# A nanobody against an XRE-family transcriptional regulator

The target is a transcriptional regulator with an XRE-family HTH domain, from Planomonospora.

Target sequence, possibly one domain of the protein: MGKPHPIMVGLKHRRRELNLSQEALGQILHITGVGLSRREIGGTVPSLTEVDRQARALGLRLALVPLEK

Starting nanobody, numbered sequentially along the chain: QVQLVESGGGLVQAGGSLRLSCAASGRTSSIAAMGWFRQAPGKEREFVAAIIWKVGSTYYADSVKGRFTISRDNAKNTVYLQMNSLKPEDTAVYYCAAADRGSSLSLEGGYDYWGQGTQVTVSS

Modelled complex:
Amino acid sequence: MGKPHPIMVGLKHRRRELNLSQEALGQILHITGVGLSRREIGGTVPSLTEVDRQARALGLRLALVPLEK
Amino acid sequence: QVQLVESGGGLVQAGGSLRLSCAASGRTSSIAAMGWFRQAPGKEREFVAAIIWKVGSTYYADSVKGRFTISRDNAKNTVYLQMNSLKPEDTAVYYCAAADRGSSLSLEGGYDYWGQGTQVTVSS
């Protein structure tokens, strides 16, 4: 319950690379900084659409890659 | 140590358009966001628009949404404000601002560097 998905960990790291506060990214996404914080720490589970919007706001896109053998 | 210089202000009739520019120089590699603010005589300075410098994501005040567009040219270290459908209420001194690494608390505030301002006057 309290562990974020690896994708959310990656999005947190990307946000920090861009020197964005949680409040600033929340403004882009139209959510509160607290709401973003909860996503990043695994306190809430965002929908796939919400994850996609968050990735795109950070200059990333979601993609499927084949599993290694 | 970032210097910001605005240009492009002037007098325009209502319904018209103007494009403001803000050139950044100095230690620009640490800029996280750039934004535009405005201040009409006798009023408090208000937020207009912001852009996340490296990825281009944007954020607008409700009063200008749909009419103004912020954009950037990374090669020139310049941000722009395209102002369309101008109204007399948009008359103000427009200021460019930049937020440094670790100092931006929100896109509406916490900017570290400011330009001198450029006057925009919209006549009825």

All structures and binding outcomes described here are computed predictions, not measurements.

## 1. Ser30Gly, Arg101Pro, Leu107Gly

Ser30Gly, Arg101Pro and Leu107Gly are evaluated against the starting nanobody, the first template, and the predicted effect on binding is unfavorable. In the template's CDR3, Leu107 rests against target Ala24, Gln27 and Ile28, and Arg101 against target Asn19; binder Ser30 makes no steady contact. The variant cannot be placed reliably. Losing both CDR3 side chains may be responsible, but their effects cannot be separated.

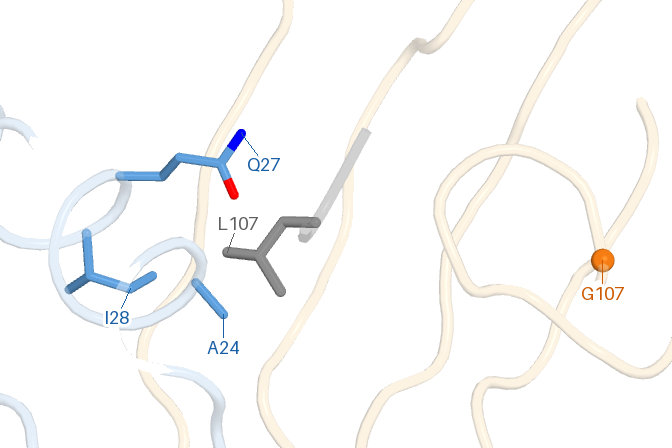
Leu107Gly laid onto the template's pose, with the old side chain gray, the new residue orange, and target Ala24, Gln27 and Ile28 blue. Dashes in these pictures mark polar contacts in a single prediction; the text follows the consensus of the predictions, so the two can differ.

## 2. Ile52Leu, Ser57Tyr, Leu107Asp

With Ile52Leu, Ser57Tyr and Leu107Asp, binding is expected to stay about level with the template, which is retained. Binder Leu52 keeps isoleucine's contacts with target Leu20 and Ile28. Binder Tyr57 still touches target Ile28, and trades serine's hydrogen bond to the target Ala57 backbone for packing against Arg56 and Ala57. Binder Asp107 loses leucine's hold on the target helix.

The pose shifts, and the backbone of binder Gly102 bonds to target Asn19 and Ser21, while binder Leu105 releases Ser21. Gains and losses plausibly cancel.

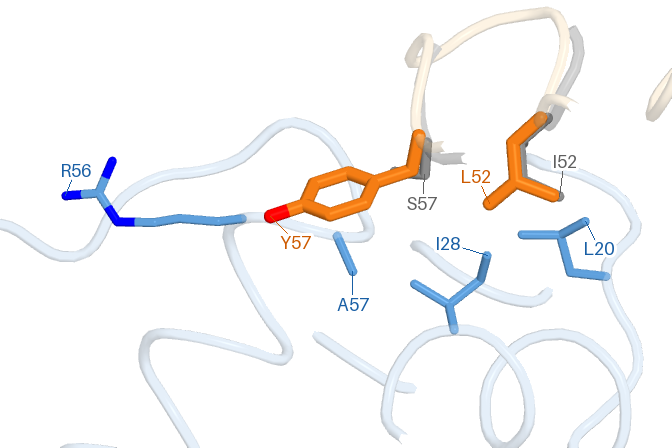
Ser57Tyr and Ile52Leu beside target Leu20, Ile28, Arg56 and Ala57.

## 3. Thr58Ser, Tyr59Met, Ser106Asn

For Thr58Ser, Tyr59Met and Ser106Asn, the predicted consequence for complex formation is a large loss. The template's Tyr59 lies against target Gln27 and its Ser106 against target Glu23, while its Thr58 only grazes target Ile28. No dependable pose emerges for the variant. Flexible methionine may substitute poorly for a flat ring, although the other replacements could matter as much.

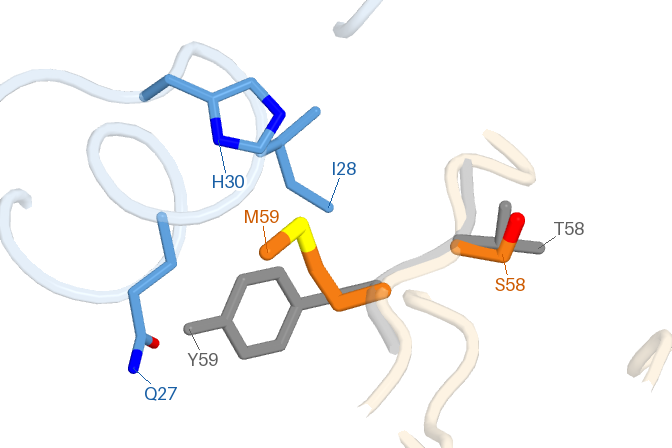
Tyr59Met and Thr58Ser superimposed on the template's pose near target Gln27, Ile28 and His30.

## 4. Ser30Leu, Ser57Thr, Leu105Met

Ser30Leu, Ser57Thr and Leu105Met are assessed together, and the prediction is strongly unfavorable. The template's Ser57 touches target Ile28 and hydrogen-bonds to the target Ala57 backbone. Its Leu105 bonds through the main chain to target Ser21, and its Ser30 has no steady partner. Threonine and methionine could in principle preserve both bonds, so the contacts do not explain why the variant's placement becomes uncertain.

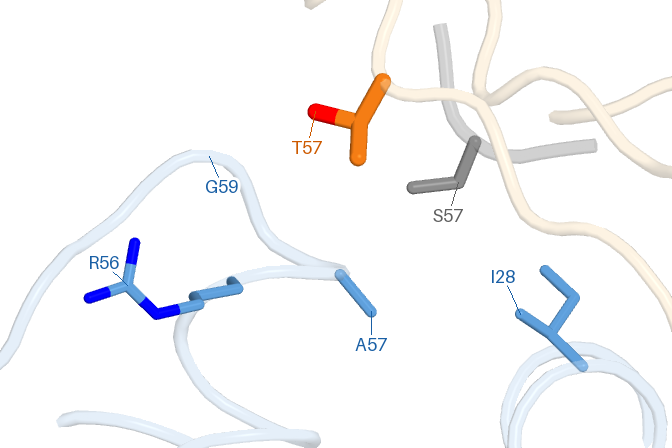
Ser57Thr with target Ile28, Arg56, Ala57 and Gly59.

## 5. Thr58Ile, Arg101Leu, Leu105Gly

Once Thr58Ile, Arg101Leu and Leu105Gly are introduced, binding is expected to fall far below that of the template. Binder Thr58 is marginal to the interface, whereas binder Arg101 meets target Asn19, a polar neighbor that may suit leucine less well. Glycine at binder position 105 could loosen the backbone that bonds to target Ser21. Both ideas are tentative, since the variant has no trustworthy pose.

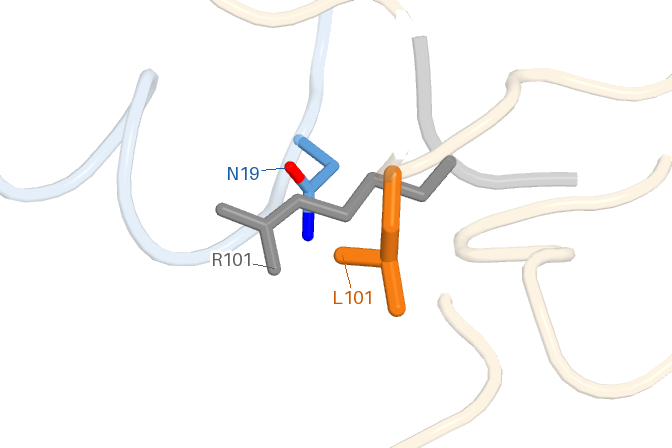
Arg101Leu beside target Asn19.

## 6. Tyr59Asn, Arg101His, Ser106Thr

The computed consequence of Tyr59Asn, Arg101His and Ser106Thr is a large loss of binding. The original residues lie against target Gln27, Asn19 and Glu23, respectively, and the variant finds no settled position. All three new side chains are polar, which suggests that polarity alone is insufficient here and that reach and shape also count.

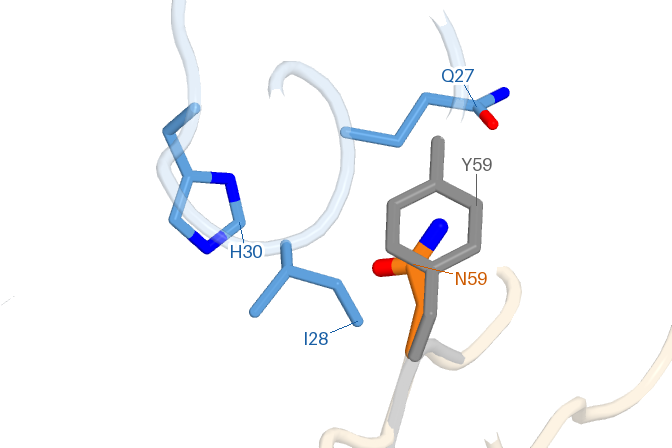
Tyr59Asn overlaid on the template's pose near target Gln27, Ile28 and His30.

## 7. Ser104Gly, Leu105Gly, Leu107Pro

Ser104Gly, Leu105Gly and Leu107Pro are evaluated as a set, and the predicted effect is unfavorable. In the template, Ser104 brushes target Ser21, while the backbones of Leu105 and Leu107 bond to target Ser21 and Gln27, respectively. Two glycines add flexibility, and proline removes both a backbone NH and the leucine lying on the target helix. An altered CDR3 shape could explain why no reliable complex emerges.

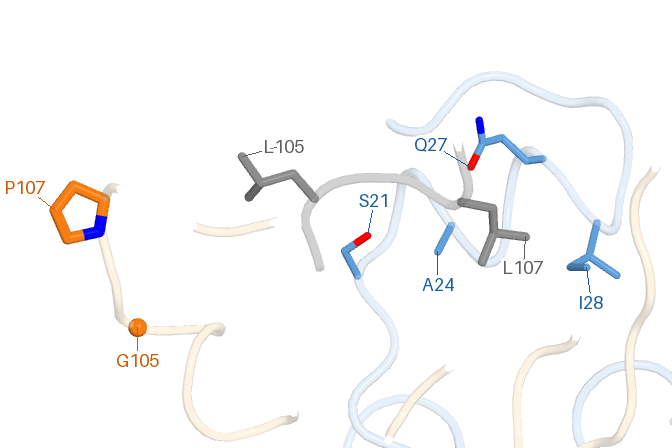
Leu107Pro and Leu105Gly on the template's pose, with target Ser21, Ala24, Gln27 and Ile28.

## 8. Ala32Phe, Arg101Thr, Leu107Gly

With Ala32Phe, Arg101Thr and Leu107Gly, binding is expected to decrease sharply. Binder Ala32 only skims target Leu18 and Asn19, and a phenyl ring may not fit there. Threonine shortens the binder side chain that meets target Asn19, and glycine removes the one covering target Ala24, Gln27 and Ile28. The variant's pose is too uncertain to distinguish crowding from lost packing.

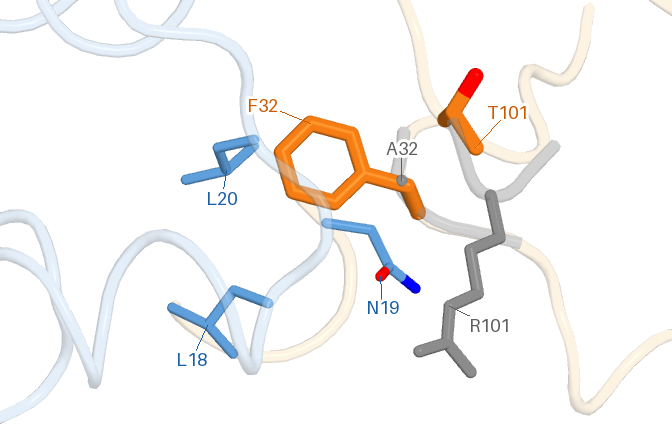
Ala32Phe and Arg101Thr laid onto the template's pose beside target Leu18, Asn19 and Leu20.

## 9. Ser104Ala, Leu105Asn, Leu107Ile

For Ser104Ala, Leu105Asn and Leu107Ile, the modelled result is a loss of binding. This stretch of the template runs from target Ser21 to the helical face bearing Ala24, Gln27 and Ile28. Isoleucine keeps binder position 107 hydrophobic but branches nearer the backbone, and asparagine makes position 105 polar. Either might disturb the loop's fit, though the variant gives no dependable geometry to inspect.

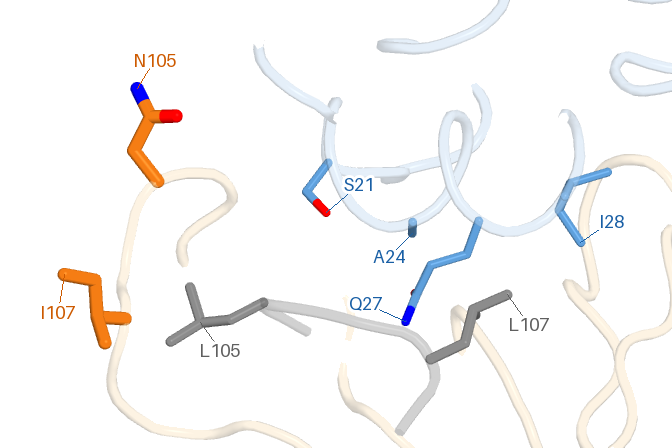
Leu107Ile and Leu105Asn on the template's pose, with target Ser21, Ala24, Gln27 and Ile28.

## 10. Ala33Thr, Tyr59Glu, Arg101Lys

Ala33Thr, Tyr59Glu and Arg101Lys are assessed together, and the prediction is strongly favorable. The variant becomes the template. Binder Glu59 exchanges tyrosine's packing against target Gln27 for a hydrogen bond to target His30, whose imidazole is a natural partner for a carboxylate. Binder Lys101 preserves the contact with target Asn19, and binder Thr33 just reaches target Leu20, where alanine had no steady contact.

CDR3 also rearranges. Its Gly102 forms backbone-to-backbone hydrogen bonds with target Asn19 and Ser21. Its Leu105 leaves Ser21 and takes over from Leu107, covering target Ala24, Gln27 and Ile28 and bonding through its backbone to Gln27. This arrangement may underlie the gain, but no single replacement can be credited.

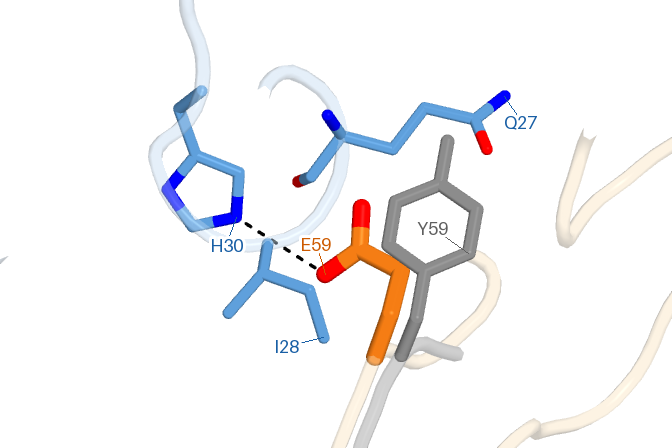
Tyr59Glu with target Gln27, Ile28 and His30.

## 11. Thr58Ile, Ser103Val, Leu105His

Once Thr58Ile, Ser103Val and Leu105His enter the new template, binding is expected to drop steeply. Histidine puts a polar ring where binder Leu105 covers target Ala24 and Ile28, and branched valine may strain the backbone through which binder Ser103 bonds to target Ser21. Binder Thr58 has little contact to lose. These remain inferences, as the variant cannot be positioned with confidence.

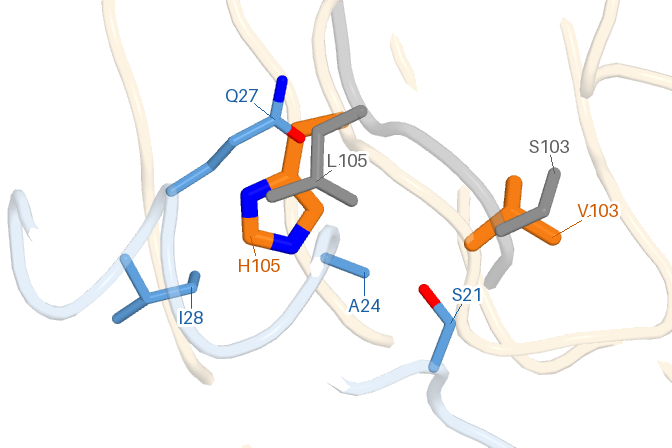
Leu105His and Ser103Val overlaid on the template's pose near target Ser21, Ala24, Gln27 and Ile28.

## 12. Thr33Ser, Glu59Arg, Leu105Ile

The predicted consequence of Thr33Ser, Glu59Arg and Leu105Ile is a large loss of binding. Arginine reverses the charge of the binder residue bonded to target His30, isoleucine reshapes the side chain on the target helix, and serine trims the one grazing target Leu20. No convincing pose remains, so hydrophobicity at binder position 105 seems insufficient by itself to hold the complex.

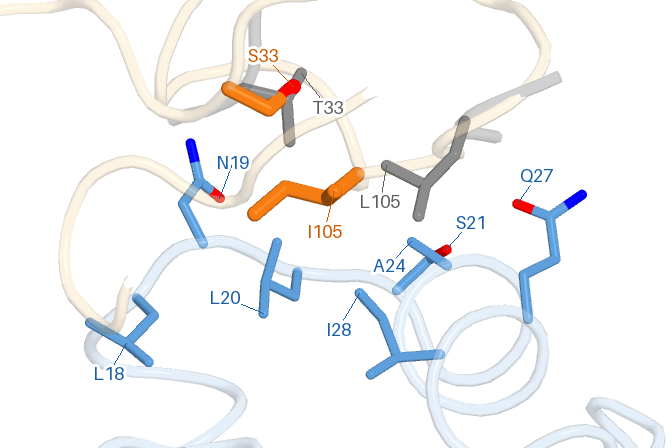
Leu105Ile and Thr33Ser on the template's pose, with target residues including Leu20, Ala24, Gln27 and Ile28.

## 13. Glu59Tyr, Ser103Asp, Leu107Lys

Glu59Tyr, Ser103Asp and Leu107Lys are evaluated together, and the predicted effect is favorable. All three pass into the template. The restored binder Tyr59 gives up the hydrogen bond to target His30 but lies against both Gln27 and His30, so glutamate is evidently dispensable in this setting.

Binder Asp103 keeps the backbone bond to target Ser21 and adds one to the backbone of target Ala24. Because these are main-chain bonds, any benefit of the carboxylate may be indirect. Binder Lys107, like the leucine it replaces, has no steady target contact, and a charged residue may suit that free position.

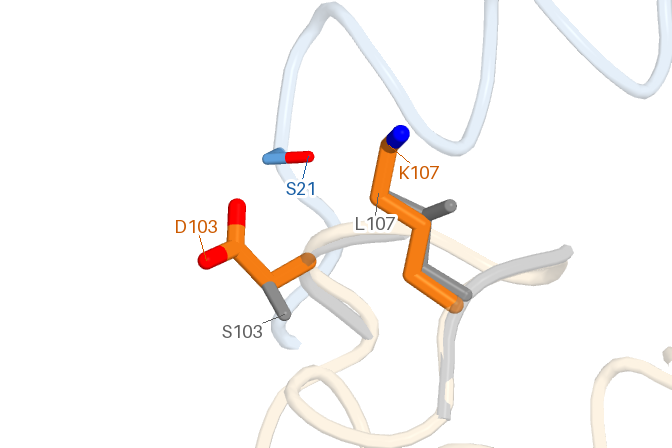
Ser103Asp and Leu107Lys with target Ser21.

## 14. Ala32Gly, Val55Arg, Lys101Ile

With Ala32Gly, Val55Arg and Lys101Ile, binding is expected to fall far below that of the updated template. Binder Val55 sits against target Leu18, Leu58 and Gly59, a nonpolar patch probably ill suited to a long, charged arginine. The other replacements alter the binder's contact with target Asn19 and its light touch on target Leu18. Without a reliable pose, their shares remain unknown.

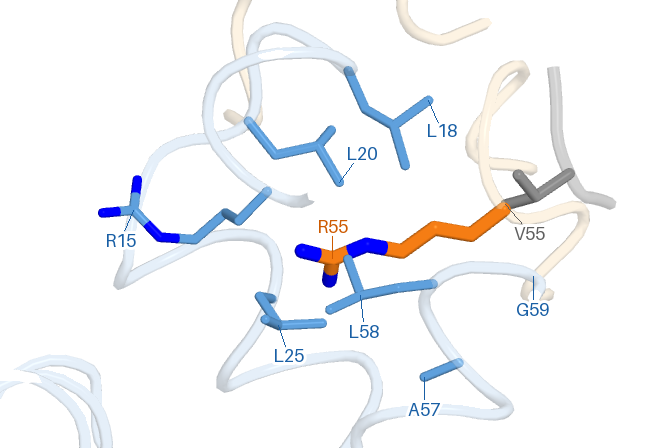
Val55Arg laid onto the template's pose amid target residues including Leu18, Leu58 and Gly59.

## 15. Val55Ala, Ser57Ile, Leu105Pro

For Val55Ala, Ser57Ile and Leu105Pro, the computed result is a large loss of binding. Alanine offers less surface to target Leu18 and Leu58, isoleucine lacks the hydroxyl that bonds to the target Ala57 backbone, and proline constrains the binder where it meets target Gln27. Disturbing CDR2 and CDR3 together plausibly accounts for the lack of a well-defined complex.

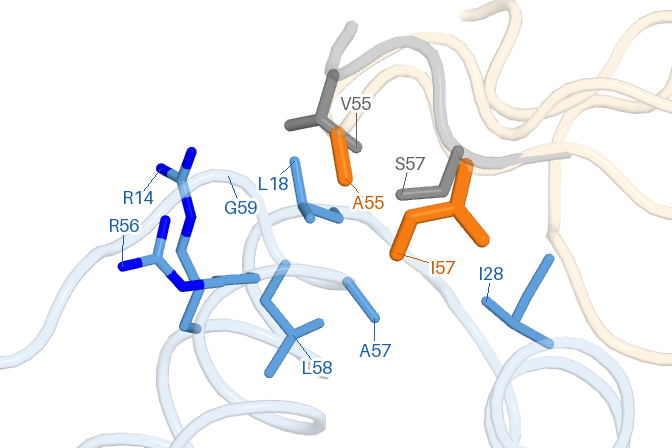
Ser57Ile and Val55Ala on the template's pose near target Leu18, Ile28, Ala57 and Leu58.

## 16. Val55Ala, Thr58Ile, Tyr59His

Val55Ala, Thr58Ile and Tyr59His are assessed as a set, and the prediction is unfavorable. Binder Ala55 still touches target Leu58 but loses Leu18 and Gly59. Binder His59 rests on target Gln27 and bonds to its backbone, yet loses tyrosine's contact with target His30. Binder Ile58, like threonine, only grazes target Ile28. The bond between binder Asp103 and target Ala24 also disappears, and these losses apparently outweigh the new hydrogen bond.

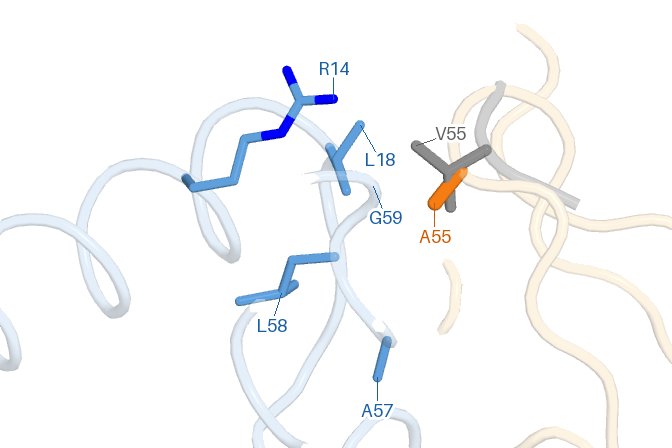
Val55Ala with target Arg14, Leu18, Ala57, Leu58 and Gly59.

## 17. Ile52Ser, Thr58Gln, Asp100Phe

Once Ile52Ser, Thr58Gln and Asp100Phe are introduced, binding is expected to decrease greatly. Binder Ile52 covers target Leu20 and Ile28, a role that small, polar serine is unlikely to fill. Bulky phenylalanine could displace the backbone through which binder Asp100 bonds to target Asn19, while glutamine replaces a marginal contact. The variant's placement is too doubtful to confirm either explanation.

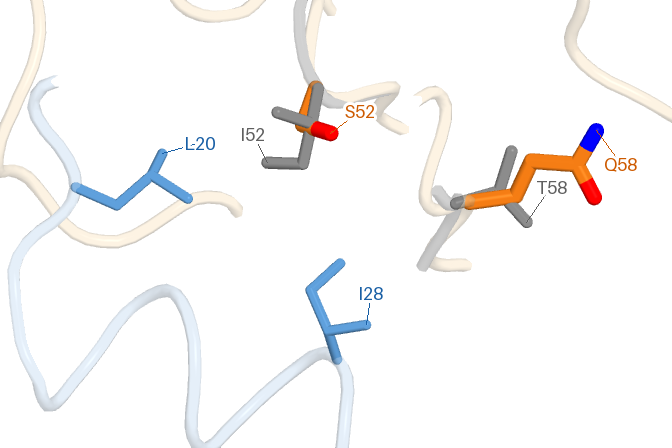
Ile52Ser and Thr58Gln superimposed on the template's pose beside target Leu20 and Ile28.

## 18. Ser57Gly, Tyr59Phe, Leu105Lys

The modelled consequence of Ser57Gly, Tyr59Phe and Leu105Lys is a large loss of binding. Glycine removes the binder hydroxyl bonded to target Ala57, and lysine brings a charge to the position covering target Ala24 and Ile28. Phenylalanine retains the ring that meets target Gln27 and His30 and seems the mildest change, but it is not tested alone, and no secure pose results.

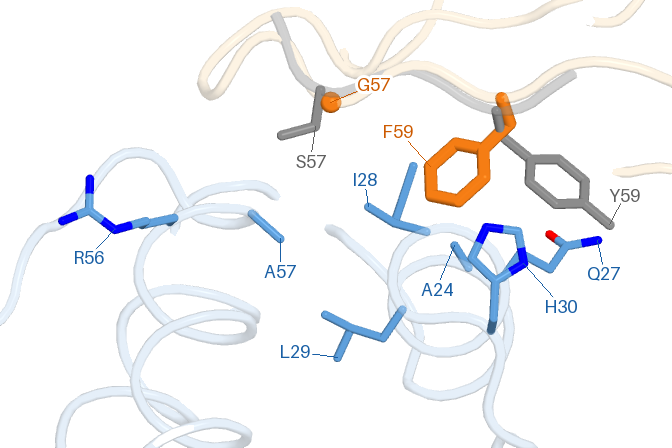
Tyr59Phe and Ser57Gly on the template's pose near target Gln27, Ile28, His30 and Ala57.

## What this target wants from a binder

The best design is the template from step 13, predicted to bind far better than the starting nanobody. It carries Ala33Thr, Arg101Lys, Ser103Asp and Leu107Lys.

Final sequence: QVQLVESGGGLVQAGGSLRLSCAASGRTSSIATMGWFRQAPGKEREFVAAIIWKVGSTYYADSVKGRFTISRDNAKNTVYLQMNSLKPEDTAVYYCAAADKGDSLSKEGGYDYWGQGTQVTVSS

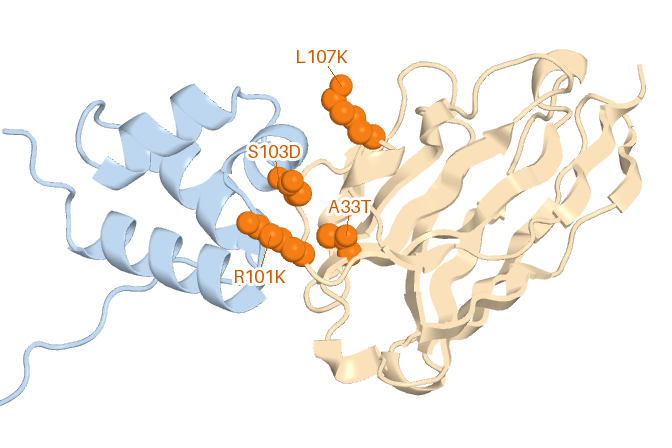
The final complex, with the target pale blue, the binder pale orange, and side chains that differ from the start as orange spheres.

In CDR2, the predictions favor aliphatic side chains on the target's nonpolar surface: binder Ile52 against target Leu20 and Ile28, and binder Val55 against target Leu18, Leu58 and Gly59, with binder Lys54 also touching Leu18. Binder Ser57 offers a hydroxyl to the target Ala57 backbone, and binder Tyr59 a ring to target Gln27 and His30, although glutamate can also engage His30.

In CDR3, they favor a backbone from Asp100 to Asp103 that hydrogen-bonds along target Asn19, Ser21 and Ala24, with a long, basic side chain at binder position 101. Binder Leu105 covers the target helix, and binder Ser106 bonds to target Gln27. In this arrangement, binder position 107 accepts a charge.

The predictions disfavor variants that shrink binder Ile52 or Val55, put a charge at position 55, remove the basic residue at 101, or replace Leu105, even conservatively. Since every step combines replacements, these preferences are inferences from sets of changes.